Q: Which surface does this nanobody cover? Its target is an HPt domain-containing protein from Cyclobacteriaceae.

Target: MIQLYADLKQKILEIAEGDEDFYKELTQAIYNGLIELKEVYSQGANEKDDLKIQQIRHKVKPTLMMFEFQTLIDELQLGKEIIESVGFNHEFYAHLEKFNNSLEDAIANTKLLLE

Starting nanobody: QVQLQESGGGLVQPGSSLRLSCAASGFTSDKDFDHWVRQAPGKGPEWVSSIVPALDVANYATSVKGRFSISRDNPSKTLYLQMNSLRPEDSAVYYCARSLKPRSRGPWEEYDYRGQGTQVTVSS

Co-folded model of the target and the binder:
């Protein structure tokens, strides 16, 4: 799935409509959102704080949907279902490892557009 | 369908501030772009500002950048335009509008919904 983000630049360009400064601002906002997701989701997992995880999931999901981060959307949904059924068990922390790997990939691909 | 209703316009002196509001009712989508567009008599629509859904990142026409600020309150489904340092050339009917696609500086047909407008008149 290394090519998950091939269209990301094009999606941002469509919104920016040729405004280079706005393109950079949009890309920075996406990057900041992914960084926040990484930090808050990991903190919520370490603290076993379901409310914190619910809040960051709800906050970032519209951004993930708009820019079609489908792998992250699917993995966040899986994490929600695990917590709701069995809580912060071994299955959840296995999900967390996969989620963090996918999230680092999204962060890296977004960061390249800032350079 | 989305219904949009603007308010907050009025007659003010140059240099004054006004805050416009736009209440949305009916079906709403978090994928829609929110816009302020103004129209002076005898002129076509002039794009003023947009806010990108999900990110709350805003863009402005050059003529208003630094003076106007767009924002929204998601719980109340209300869009705002704070207008500072108003000039006579800002006089127009101001509309809130929504589009499924990013908003360009095009005709009214490029917006999927708009309200009835609120009059802003800046006069000495």
């Amino acid at each position: 799935m290394i090519q998950l983000y091939a269209d990301l630049k094009q999606k941002i360009l469509e919104i920016a409509e040729g405004d280079e400064d706005f393109y950079k601002e949009l890309t920075q906002a996406i990057y900041n959102g992914l960084i926040e997701l990484k930090e808050v989701y990991s903190q919520g997992a370490n603290e076993k704080d379901d409310l914190k995880i619910q809040q960051i999931r709800h906050k970032v999901k519209p951004t993930l949907m708009m820019f079609e981060f489908q792998t992250l959307i699917d993995e966040l949904q899986l994490g929600k279902e695990i917590i709701e059924s069995v809580g912060f068990n071994h299955e959840f922390y296995a999900h967390l490892e996969k989620f963090n790997n996918s999230l680092e990939d999204a962060i890296a691909n977004t960061k390249l557009l800032l350079e | 369908q989305v219904q949009l209703q603007e308010s907050g316009g009025g007659l003010v002196q140059p240099g004054s501030s006004l805050r416009l509001s736009c209440a949305a009712s009916g079906f709403t989508s978090d994928k829609d772009f929110d816009h302020w567009v103004r129209q002076a008599p005898g002129k076509g629509p002039e794009w003023v500002s947009s806010i990108v859904p999900a990110l709350d990142v805003a863009n402005y026409a050059t003529s208003v950048k630094g003076r106007f600020s767009i924002s929204r309150d998601n719980p109340s489904k209300t869009l705002y335009l704070q207008m500072n340092s108003l000039r006579p050339e800002d006089s127009a009917v101001y509309y809130c509008a929504r589009s499924l696609k990013p908003r360009s500086r095009g005709p009214w047909e490029e917006y999927d919904y708009r309200g009835q407008g609120t009059q802003v008149t800046v006069s000495s």

A: It covers a largely hydrophobic patch on the target's helices, along with an adjoining acidic loop. All structures and binding outcomes here are computed, not measured. Numbering runs sequentially along each chain, without an antibody scheme.

Q: The starting nanobody is our working design. Its D34 has no stable target contact, while V52 touches target I15, F22, L26 and M66. How would a mutant with the substitutions D34L and V52I fare?

A: Likely worse. I52 keeps only F22 and M66, and L34 makes no lasting contact. Extra bulk at 52 may disturb the fit, though either substitution could be responsible.

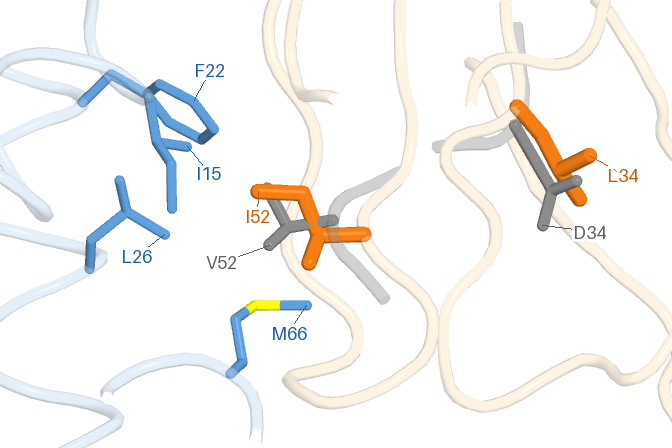
V52I and D34L with target I15, F22, L26 and M66; old side chains are gray, new ones orange and target residues blue. Here and below, any dashes link polar atoms that lie close in one sampled model; the text counts only contacts that most of the models share.

Q: Binder P53 rests on target M66, and R103 has a backbone hydrogen bond to target E17. Is binding lost with P53V and R103G?

A: No, predicted binding improves, and both join the working design. V53 leaves M66 and G103 keeps the bond. Binder A54 gains M66 and a backbone hydrogen bond to target T63, while binder D30 reaches target P62. Removing proline may let CDR2 settle, but neither substitution is tested alone.

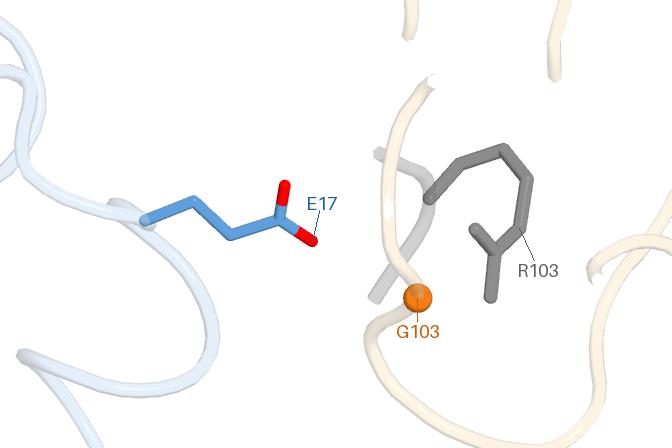
R103G beside target E17.

Q: Binder K31 touches target M65. Does binding rise after K31L?

A: Yes, it is predicted to rise, and L31 is carried forward. Leucine meets target P62, M65 and M66, a nonpolar cluster that probably suits it better than charged lysine.

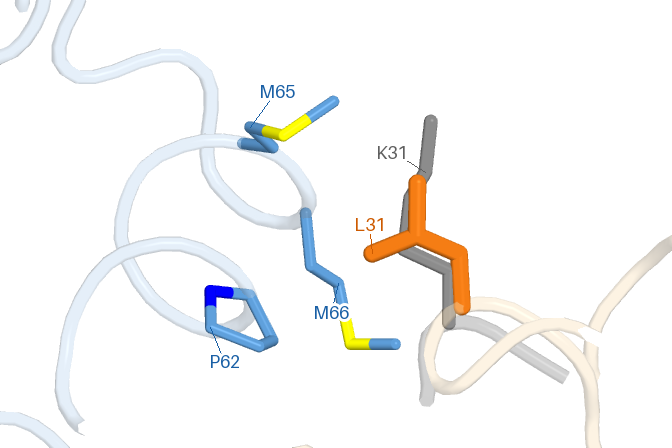
K31L with target P62, M65 and M66.

Q: Binder L31 covers that cluster, and V52 now touches target L26 and M66. Does the L31K, V52F mutant outperform the working design?

A: No, it is predicted to underperform badly. K31 retains only M65, F52 only M66, and the bond to target T63 disappears. The reversal undoes a known gain, and the ring may add crowding.

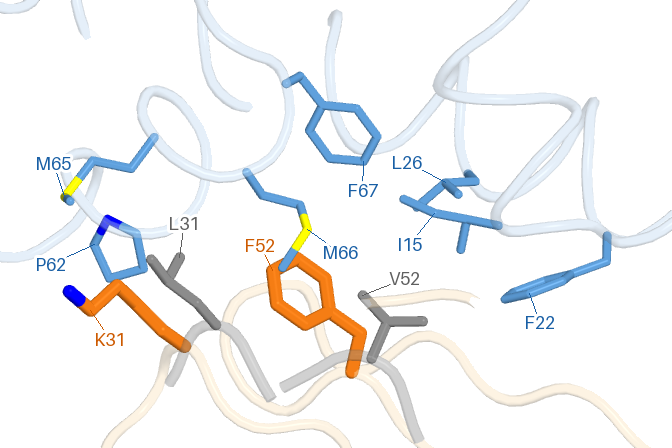
V52F and L31K with target residues including L26, P62, M65 and M66.

Q: Binder L100 has no stable contact, and G103 bonds to target E17. How would L100Y with G103R fare?

A: Likely on par, so the working design stays. Y100 finds no steady partner, and R103 lies against E17 without the backbone bond. Neither side chain seems decisive.

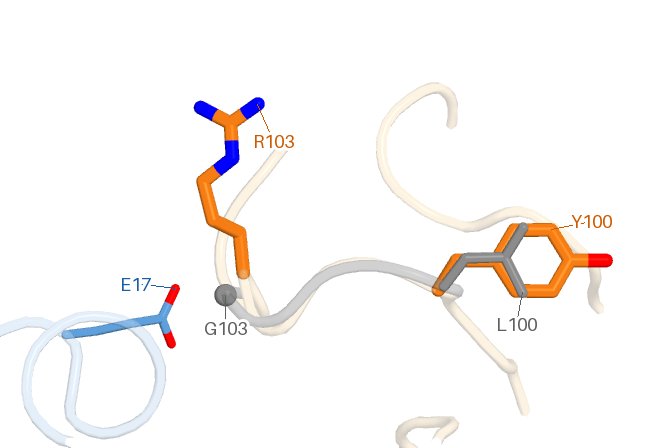
G103R and L100Y with target E17.

Q: Binder D56 also lacks a stable contact. Is binding lost with D56G plus G103R, again replacing target E17's partner?

A: No, predicted binding is preserved, though neither is adopted. G56 has no lasting contact and R103 only grazes E17, so arginine's charge apparently adds little.

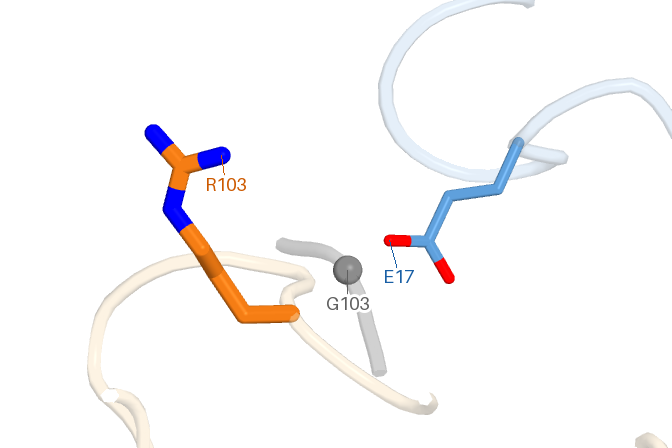
G103R beside target E17.

Q: Binder L31 covers target P62, M65 and M66, while L55 sits among target L26, A29, I30, T63 and F67. Does binding rise after L31G and L55F?

A: No, it falls sharply in the prediction. F55 keeps the same neighbors, but G31 loses its cluster and binder A54 loses its hydrogen bond. The missing leucine at 31 is a plausible cause, though the larger ring may contribute.

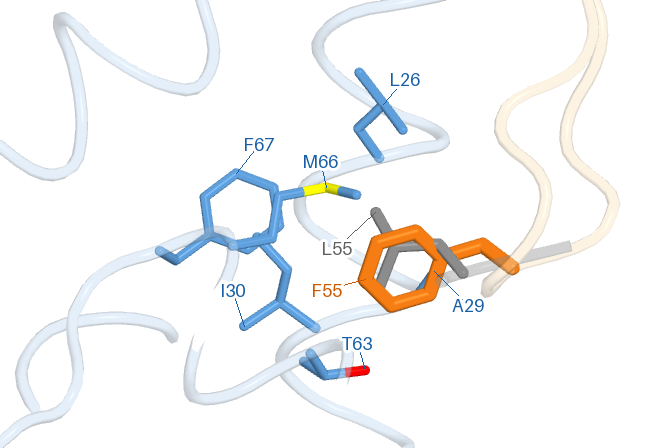
L55F among target L26, A29, I30, T63, M66 and F67.

Q: Binder F33 touches target I15 and M66, while A54 touches target P62 and M66 and bonds to T63. Does F33I with A54Y outperform the working design?

A: No, it is expected to bind far worse. I33 loses both contacts, Y54 keeps only P62, and binder G103 loses its bond. Isoleucine may be too short, and tyrosine too large for a close backbone approach.

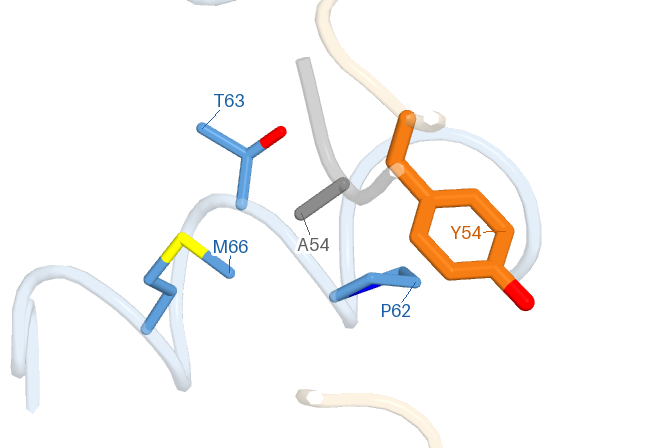
A54Y with target P62, T63 and M66.

Q: Binder L55 occupies the pocket around target I30 and F67, and P102 rests on target E14 and I15. How would L55Y with P102A fare?

A: Likely far worse. No reliable bound arrangement emerges, so new contacts are unknown. Burying tyrosine's hydroxyl or losing proline's rigidity could each be costly.

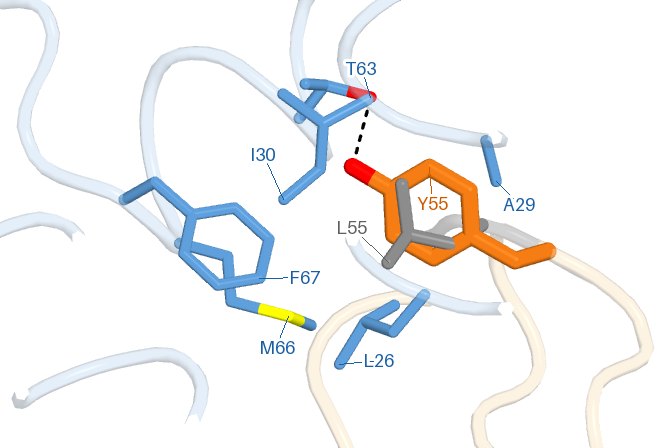
L55Y with target L26, A29, I30, T63, M66 and F67.

Q: Is binding lost with L55Y in that pocket plus F33M, replacing the ring against target I15 and M66?

A: Yes, predicted binding declines steeply, again without a dependable pose. Suspicion falls on the shared tyrosine, although it is never tested alone.

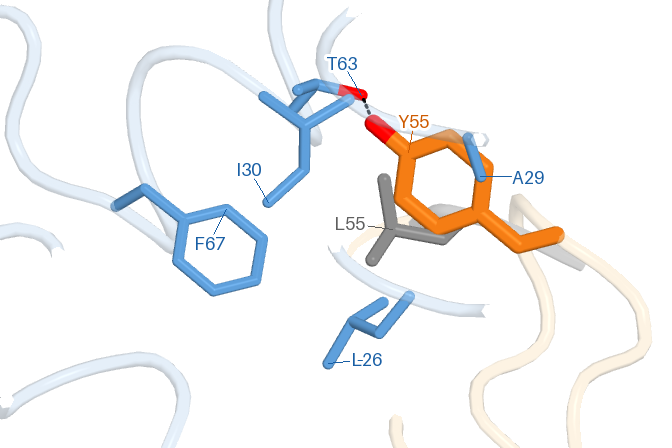
L55Y with target L26, A29, I30, T63 and F67.

Q: Binder N59 hydrogen-bonds to target D19 and touches F22, while L31 covers its nonpolar cluster. Does binding rise after L31R and N59Y?

A: No, modelled binding drops heavily. R31 reaches only target M65, Y59 keeps F22 but loses D19, and the backbone bonds to target E17 vanish. Arginine probably suits the cluster poorly, and tyrosine may be too long to replace asparagine's bond.

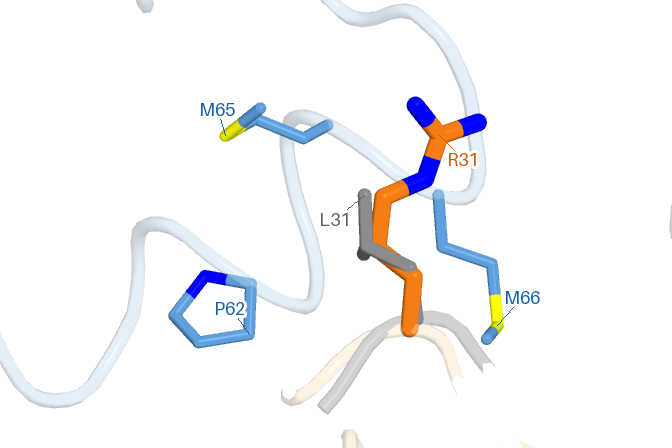
L31R with target P62, M65 and M66.

Q: Does L31V alone, shortening the side chain on target P62, M65 and M66, outperform the working design?

A: No, they are predicted to perform alike, and leucine stays. Valine keeps P62 and M66, suggesting that the M65 contact is dispensable.

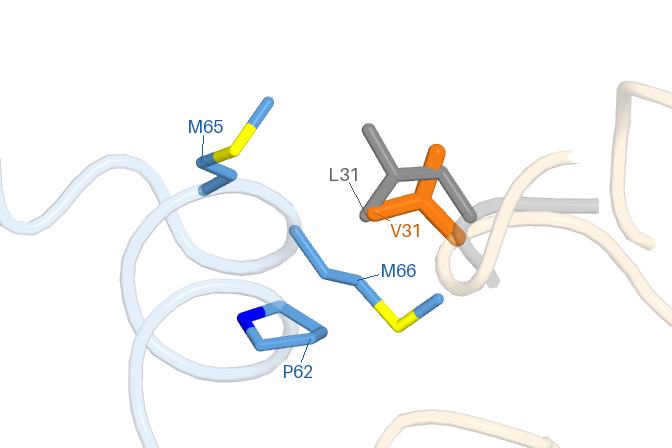
L31V with target P62, M65 and M66.

Q: How would the binder fare with L31V at that cluster and G103R at the backbone bond to target E17?

A: Likely on par, so nothing changes. V31 again holds target P62 and M66, and R103 merely brushes E17. Given the result for valine alone, G103R looks roughly neutral.

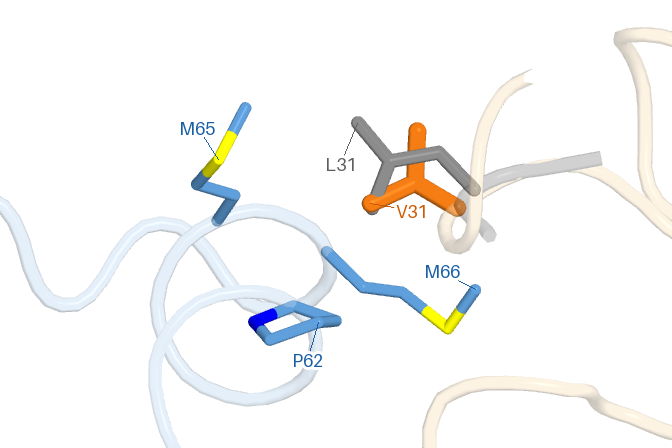
L31V in the double mutant, with target P62, M65 and M66.

Q: Neither D34 nor D56 of the binder steadily touches the target. Is binding lost with D34E and D56G?

A: No, it improves in the prediction, and both enter the working design. Neither new residue makes a stable contact, and binder S104 loses its backbone bond to target E17. The contacts do not explain this gain.

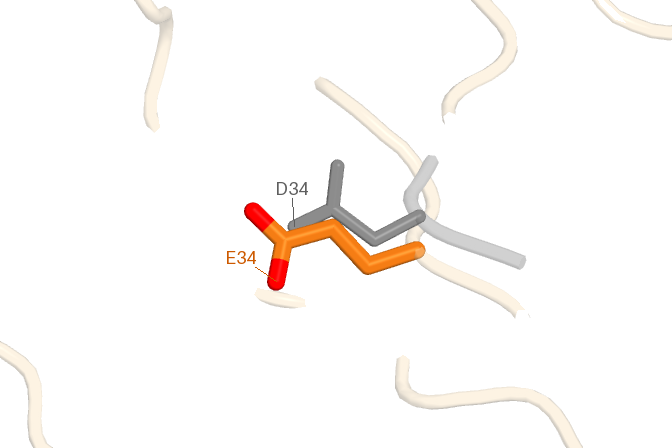
D34E, with no target residue near enough to draw.

Q: Binder L31 still covers its cluster, and N59 meets target D19 and F22. Does binding rise after L31N and N59Y?

A: No, it is predicted to fall a long way. N31 loses the cluster, and Y59 again lacks the D19 bond. A polar amide probably matches the methionines poorly, though both substitutions may matter.

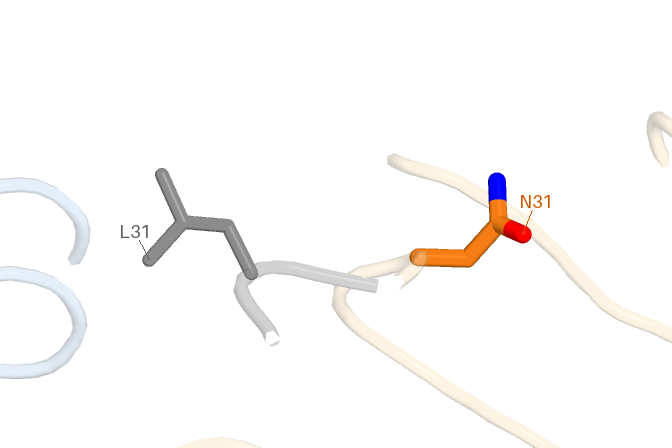
L31N, with the old binder overlaid on the new pose and no target residue near enough to draw.

Q: Binder V57 lies against target F22, E25 and L26, while S104 skims target E17. Does V57Y with S104G outperform the working design?

A: No, computed binding is much poorer, with no trustworthy pose. Tyrosine may overfill valine's space, or glycine may loosen CDR3.

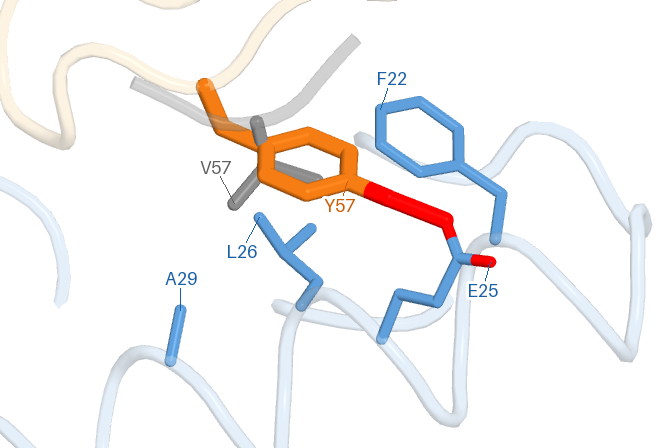
V57Y with target F22, E25, L26 and A29.

Q: Binder V52 touches target L26 and M66, and L55 fills the neighboring pocket. How would V52W with L55F fare?

A: Likely far worse. The binder cannot be placed with confidence, perhaps because two large rings hold CDR2 away from the helices.

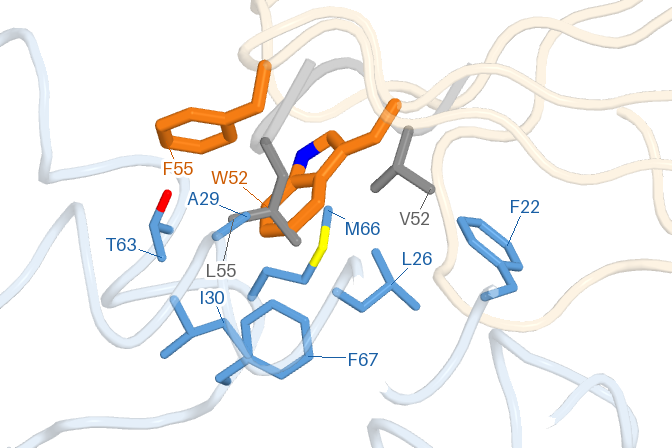
V52W and L55F with target F22, L26, A29, I30, T63, M66 and F67.

Q: Which design is best overall?

A: The one carrying K31L, D34E, P53V, D56G and R103G. It is predicted to bind far better than the start, with a confidently modelled interface.

Final nanobody: QVQLQESGGGLVQPGSSLRLSCAASGFTSDLDFEHWVRQAPGKGPEWVSSIVVALGVANYATSVKGRFSISRDNPSKTLYLQMNSLRPEDSAVYYCARSLKPGSRGPWEEYDYRGQGTQVTVSS

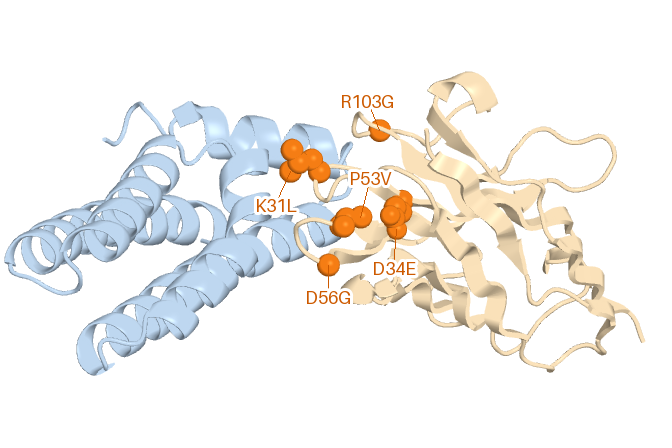
The final complex, with the target pale blue, the binder pale orange and changed side chains as orange spheres.

Q: What does this target want from a binder?

A: The predictions favor leucine or valine at binder position 31, against target P62 and M66, with F33 spanning target I15 and M66. In CDR2 they favor compact nonpolar side chains: V52, L55 and V57 around target L26, and a small A54 whose backbone bonds to target T63.

Around that core, binder N59 bonds to target D19 and P102 rests on target E14 and I15. Target E17 takes a backbone bond from binder G103 and a salt bridge from R105.

The predictions disfavor lysine at 31. They also argue against glycine, asparagine or arginine there, replacing F33, and aromatic rings at 52, 54, 55, 57 or 59, though that evidence comes from paired substitutions.